Mutating a minibinder against ribosomal protein bL9

The target is large ribosomal subunit protein bL9 from an unclassified Spirochaetota bacterium, possibly a single domain of it.

Target sequence: MKVILVKDIPELGEEGDVVDVRPGYARNYLFPKGLAVENNQFNQNRIKAQRKKFELKKIKKREEAIKLAEELSNLSINITASVAKNDKLFGAIHEADIAKALSDLGYTVEKKNIMLKDPIKALGVYKVPVKIYEDIKAELKVWVVKE

Starting binder sequence: ERKRERFKLLKKKFENYIKKALEKLGEKKSPEEYKRYYAILDLLKEVKSEKELKNEASSFRIFIERLKKD

Folding the sequences together gives this model.
Amino acid sequence: MKVILVKDIPELGEEGDVVDVRPGYARNYLFPKGLAVENNQFNQNRIKAQRKKFELKKIKKREEAIKLAEELSNLSINITASVAKNDKLFGAIHEADIAKALSDLGYTVEKKNIMLKDPIKALGVYKVPVKIYEDIKAELKVWVVKE
Amino acid sequence: ERKRERFKLLKKKFENYIKKALEKLGEKKSPEEYKRYYAILDLLKEVKSEKELKNEASSFRIFIERLKKD
Repeated sequence: MKVILVKDIPELGEEGDVVDVRPGYARNYLFPKGLAVENNQFNQNRIKAQRKKFELKKIKKREEAIKLAEELSNLSINITASVAKNDKLFGAIHEADIAKALSDLGYTVEKKNIMLKDPIKALGVYKVPVKIYEDIKAELKVWVVKE
Repeated sequence: ERKRERFKLLKKKFENYIKKALEKLGEKKSPEEYKRYYAILDLLKEVKSEKELKNEASSFRIFIERLKKD
């Protein structure tokens, strides 16, 4: 019996491979566990189309993420803050403050994706990595200026 | 190309401006503060485009102007 693998199975094959297996193995193990489907024209077309659609969507998302990362890496944002002695802030700048500054410029970035190691407590310029999509990150320049 | 040569020249001029501004500022700062501000120069050396250079130059000018106020 020929089946189409929907996952990599080390001793059997890779995802998308058509392999010949015992019918009992397919019916009692592979199909119930969602590891393979029957090798017929309907399943071949469905799996191929679904996989291609998913891959194209992922490629488009990566292209958009690369463009956004380049745009953000060219960006310079300014956050004003009140300072005490030695240009140290009375408070601190957190991910939320950076997210708000980005929002004011028209960029929607969630706080969890702003990779600030420590709250910013002094005036200066800081490189802050921002996660965009998968392994794509932007390097945002954050200027903390005296009010 | 001419664009690439212009960018290199502009970047060098801006780096020299930053050096002079920070040296003047550093005359009255602790060693720790002075070191923190010189990190600005290192970060700005990594600028890769004229658009980025203009943005960082504008931000640096504001930063220095605000810092001169008491």

All structures and binding effects described here come from computer prediction, not laboratory measurement.

Up, down or flat: binding after the binder mutation L43Q?

Prediction: Down. In the binder's second helix, L43 rests against target V125 and K127. Glutamine keeps those neighbours, but its polar amide probably suits the valine less well. Elsewhere, binder Y37 stops packing on target D87, while binder E56 gains a salt bridge to target K141. The starting design remains the parent sequence.

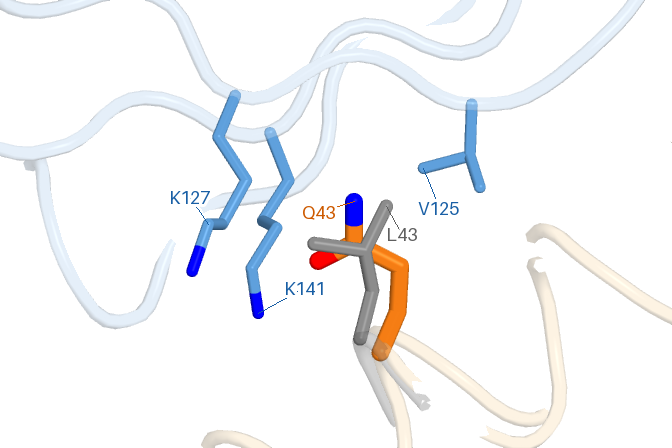
L43Q beside target V125, K127 and K141, with the old side chain gray, the new one orange and target residues blue. Throughout, dashed lines are the polar contacts of just the one model drawn; the text counts only contacts that most of the models share.

Does the binder attach better with E46R and L67R together?

Prediction: No, far less well, and no reliable complex emerges. E46, in the second helix, forms a salt bridge with target K127, so arginine would replace attraction with repulsion. L67, in the third helix, only grazes the target. The charge reversal is the likelier cause, though the pair cannot be separated.

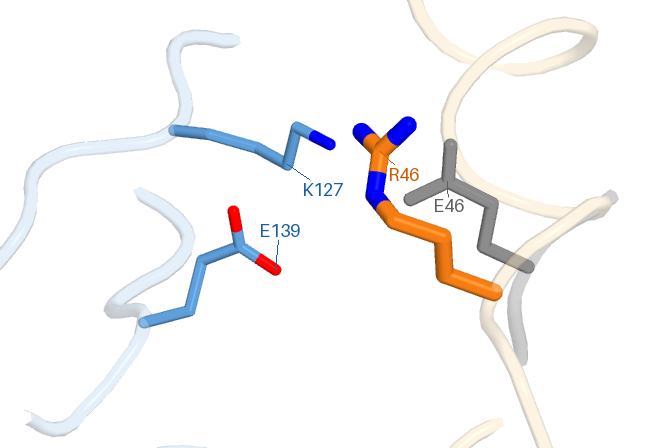
E46R overlaid on the parent's pose, with target K127 and E139.

Does R66W reduce the binder's affinity?

Prediction: Yes, sharply. Near the end of the third helix, R66 lies against target K146 and hydrogen-bonds to its backbone. With tryptophan, the binder has no convincing placement. A bulky, rigid ring may fit poorly where a flexible, charged chain lay.

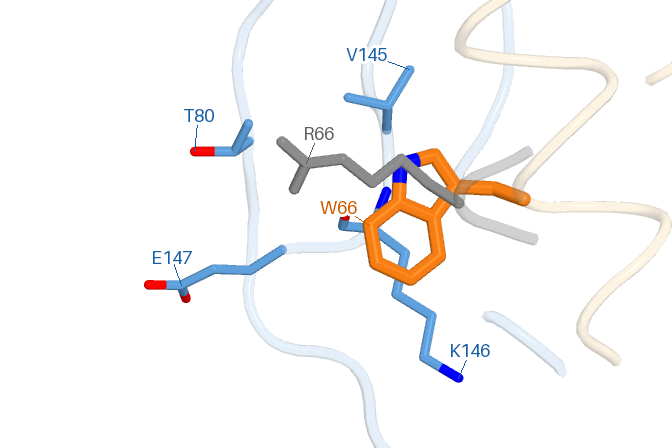
R66W near target T80, V145, K146 and E147.

Does I40M strengthen or weaken the complex?

Prediction: Neither. I40, in the second helix, packs against target V125 and W143. Methionine keeps this hydrophobic contact and also reaches target G124, while binder Y37 loses its packing on target D87. The site appears to accept either nonpolar chain, and the parent sequence stays.

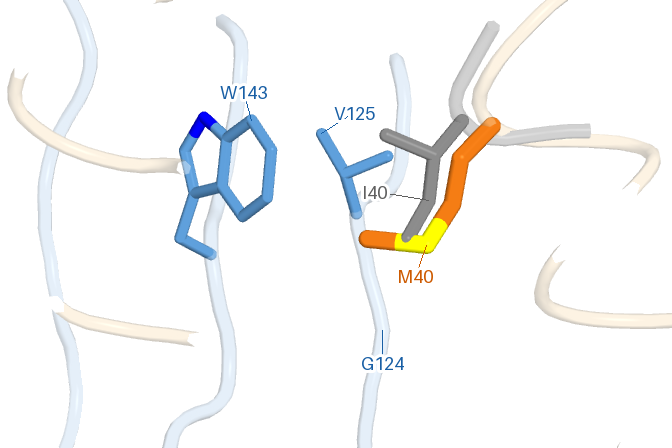
I40M with target G124, V125 and W143.

Is binding up, down or flat after K69R?

Prediction: Flat. K69, at the end of the third helix, has no lasting contact with the target. The arginine variant adds a backbone hydrogen bond to target K146, and binder L43 reaches target K141, but neither brings a clear benefit. The mutation is not kept.

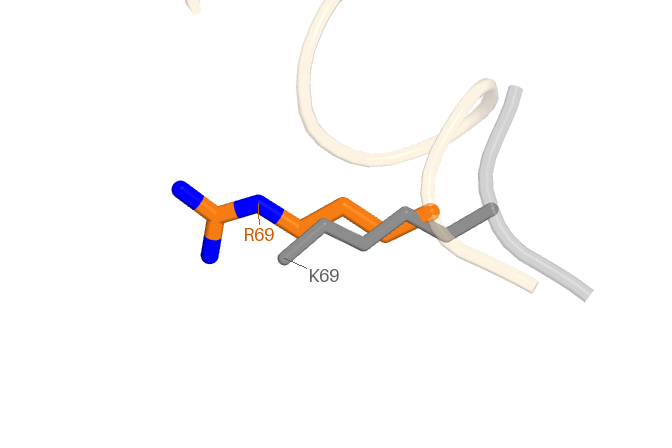
K69R, with no target residue close enough to draw.

After R36F, does the binder attach better than before?

Prediction: No, much less well, and its position becomes uncertain. From the second helix, R36 hydrogen-bonds to the backbone of target N86 and packs against target A122. Phenylalanine cannot donate that bond and is probably a poor match for the polar loop around target D87.

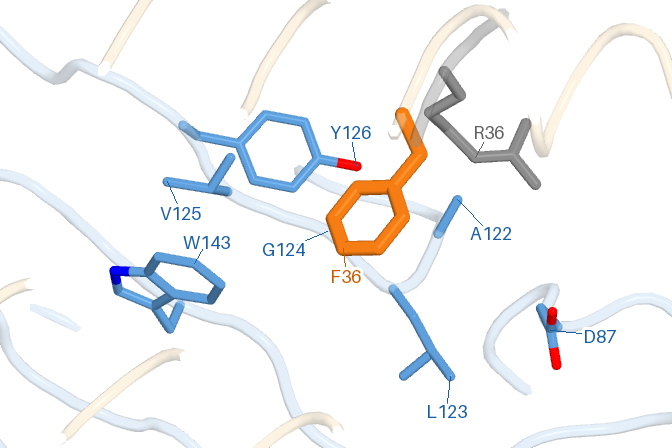
R36F among target D87, A122, L123, G124, V125, Y126 and W143.

Do R36S and F60P together reduce affinity?

Prediction: Yes, greatly, leaving no dependable binding arrangement. Serine lacks the reach of R36 toward target N86. Proline removes the ring that F60 sets against target W143 and is likely to distort the third helix. Either could account for the loss.

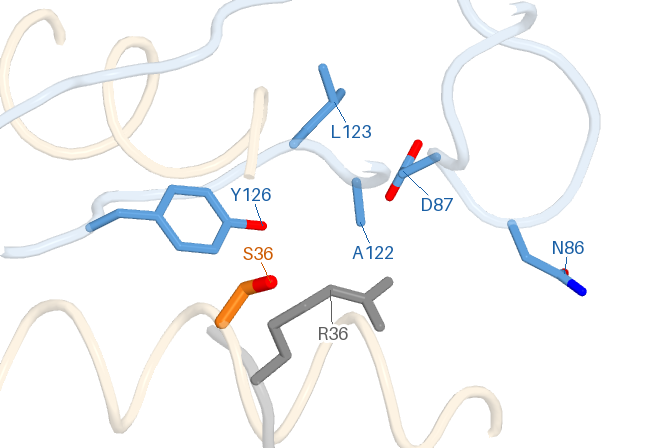
R36S overlaid on the parent's pose, near target N86, D87, A122, L123 and Y126.

Does E52D strengthen or weaken the complex?

Prediction: It weakens it. Early in the third helix, E52 packs on target N74 and forms a salt bridge with target K141. Aspartate, one carbon shorter, loses the bridge and only brushes N74. Binder N55 also loses its hydrogen bond to the N74 backbone. Although binder L43 and E56 make new contacts with K141, position 52 seems to need length as well as charge.

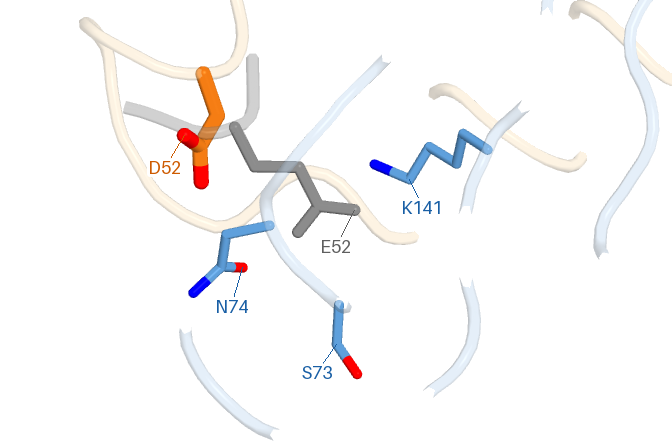
E52D with target S73, N74 and K141.

Up, down or flat: binding after E33R and E56F?

Prediction: Up. In the second helix, E33 sits unfavourably near the like charge of target D87, whereas arginine forms a salt bridge with it. Binder R36 also pairs with D87, and binder K29 lets go of it. In the third helix, F56 gives up glutamate's hydrogen bonds to target S76 and W143 and packs against the tryptophan instead. Charge matching and aromatic packing are both plausible contributors, but neither is tested alone. This variant becomes the parent sequence.

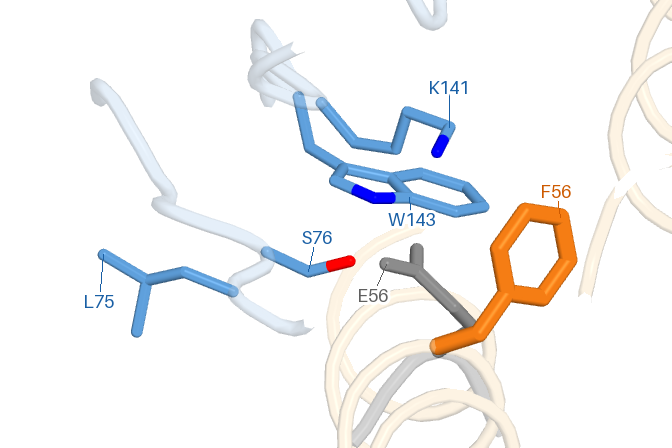
E56F beside target L75, S76, K141 and W143.

Does the binder attach better with Y37V and F56M?

Prediction: No, far less well, with no trustworthy fit to the target. Valine cannot make the hydrogen bond from Y37, in the second helix, to target D87. Methionine stays hydrophobic but lacks the flat face that F56 offers target W143. Their separate effects are unknown.

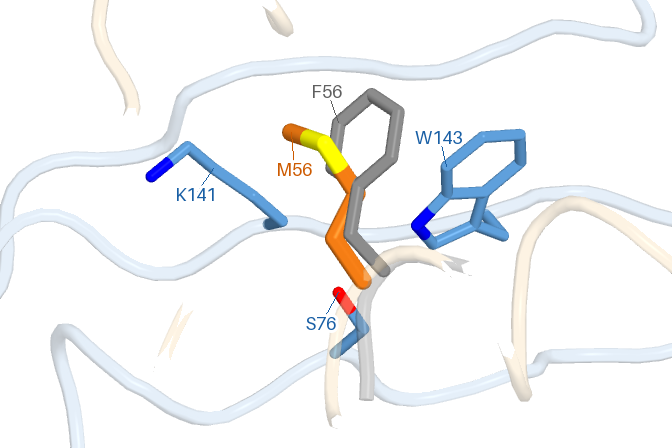
F56M overlaid on the parent's pose, with target S76, K141 and W143.

Do F56S and L67N reduce affinity?

Prediction: Yes, substantially. Small, polar S56 hardly reaches target S76 and W143, while position 67 stays marginal as asparagine. Binder Y37 loses its hydrogen bond to target D87, and binder E32 and K51 pick up contacts with target N86 and N74, respectively. Lost packing on W143 is a likely explanation, though L67N may contribute.

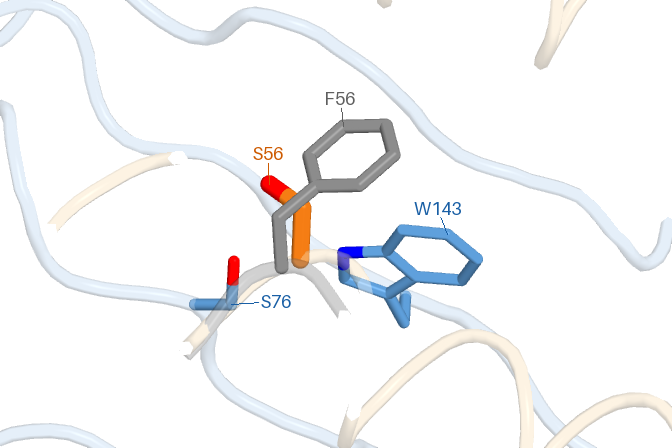
F56S next to target S76 and W143.

Does R66K strengthen or weaken the complex?

Prediction: It strengthens it. Lysine still lies against target K146, without arginine's hydrogen bond to the backbone. Binder R36 now packs on target G124, and binder I62 on target N78, but R36 and Y37 lose their hydrogen bonds to the target's N86–D87 loop. These exchanges do not clearly explain the gain, although the contrast with tryptophan suggests that a slim, flexible chain suits this spot. R66K joins E33R and E56F in the parent sequence.

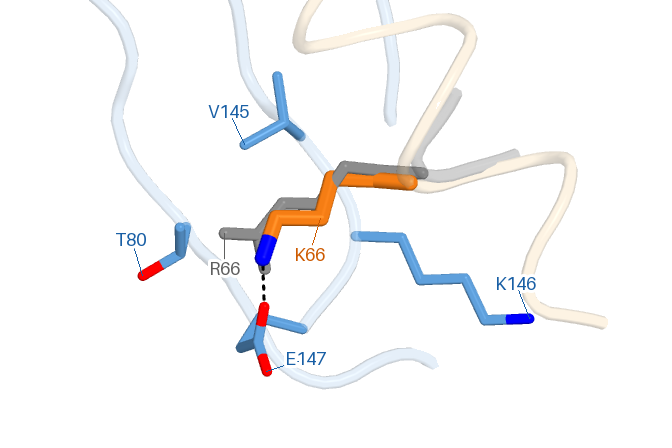
R66K near target T80, V145, K146 and E147.

Is binding up, down or flat after S49N and L67E?

Prediction: Down. Binder position 49, in a loop, only skims target N74 with either side chain. E67 stays peripheral to target L123 and K146. Elsewhere, binder R33 loses its salt bridge with target D87 and approaches the like charge of K146, while binder F63 slips off L123. The harm may be indirect and cannot be assigned to one mutation.

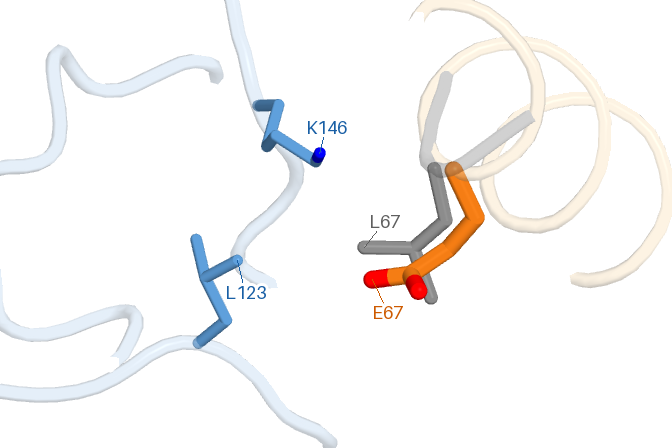
L67E with target L123 and K146.

After F63H, does the binder attach better?

Prediction: No, much less well, and the complex cannot be modelled with confidence. F63, in the third helix, nestles against target L123, G124, W143 and V145. Histidine keeps a ring but is smaller and more polar, probably a poor match for this hydrophobic patch.

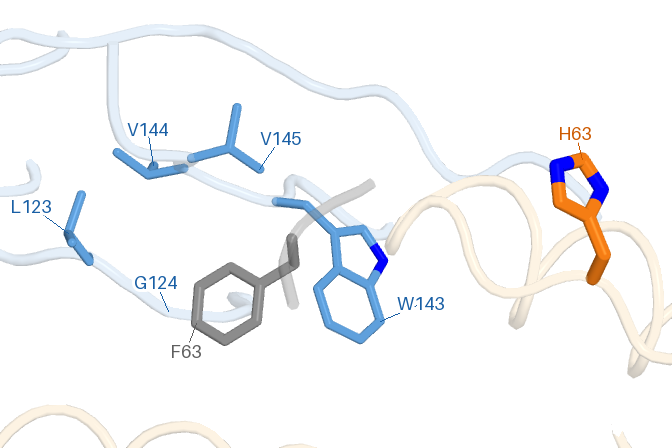
F63H overlaid on the parent's pose, among target L123, G124, W143, V144 and V145.

Does L9R reduce affinity?

Prediction: No, it stays about the same. Position 9 lies in the first helix, where neither leucine nor arginine makes lasting contact with the target. The parent sequence is unchanged.

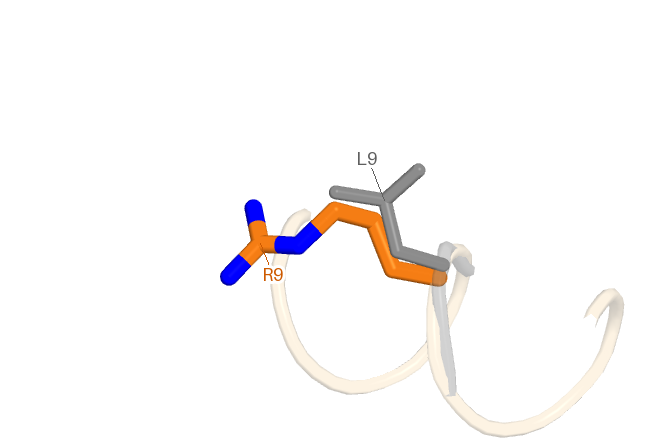
L9R, with no target residue near enough to show.

Do S59Y and F63H strengthen or weaken the complex?

Prediction: They weaken it greatly, and no credible placement is found. S59, in the third helix, hydrogen-bonds to target N78 and sits against target W143, where tyrosine might be crowded. However, F63H alone already has this outcome, so the variant says little about S59Y.

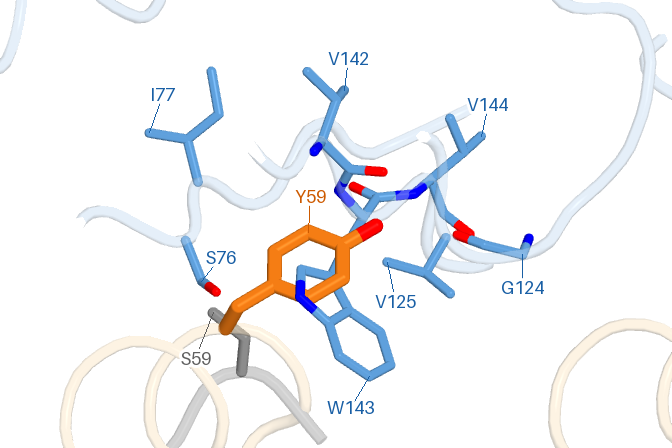
S59Y overlaid on the parent's pose, near target S76, I77, V125 and W143.

Up, down or flat: binding after E46F and F63L?

Prediction: Far down, with the binder's position unresolved. E46F removes the charge that pairs with target K127. F63L remains hydrophobic but offers less surface to the patch around target W143. Either loss, or both, could be responsible.

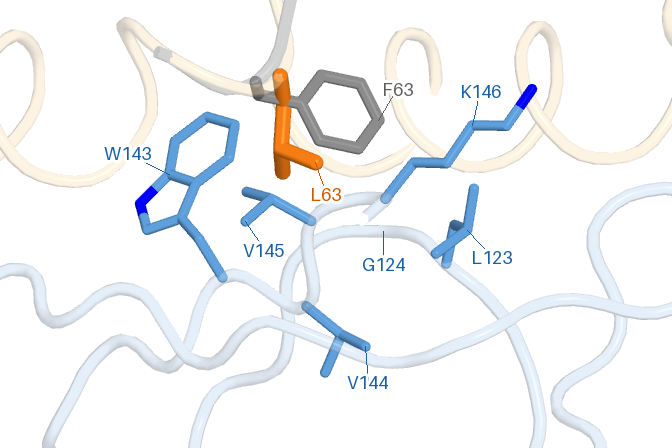
F63L overlaid on the parent's pose, with target L123, G124, W143, V144, V145 and K146.

The best design carries E33R, E56F and R66K. It is predicted to bind far better than the starting design, and its interface is modelled with confidence.

Final binder sequence: ERKRERFKLLKKKFENYIKKALEKLGEKKSPERYKRYYAILDLLKEVKSEKELKNFASSFRIFIEKLKKD

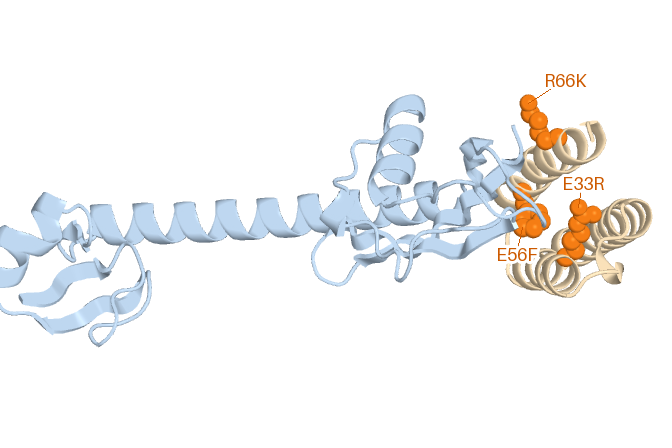
The final complex, with the target pale blue, the binder pale orange and side chains that differ from the start as orange spheres.

For this target, the predictions favor a hydrophobic centre, with the binder's second and third helices covering target V125 and W143. That means phenylalanine at binder position 63, leucine at 43, and isoleucine or methionine at 40. Phenylalanines at 56 and 60 also pack on W143, though their support comes only from paired mutations.

Around this centre, the favored design matches charges: binder R33 and R36 face target D87, E46 faces target K127, and E52 reaches target K141. Binder N55 and S59 supply hydrogen bonds to target N74 and N78. Beside target K146, lysine is preferred at binder position 66, and binder D70 adds a salt bridge.

The predictions argue against polar replacements at binder positions 43 and 63, aromatic rings at 36 and 66, and a shorter acid at 52. Less directly, they also discourage giving up the negative charge at 46 or placing proline within the third helix.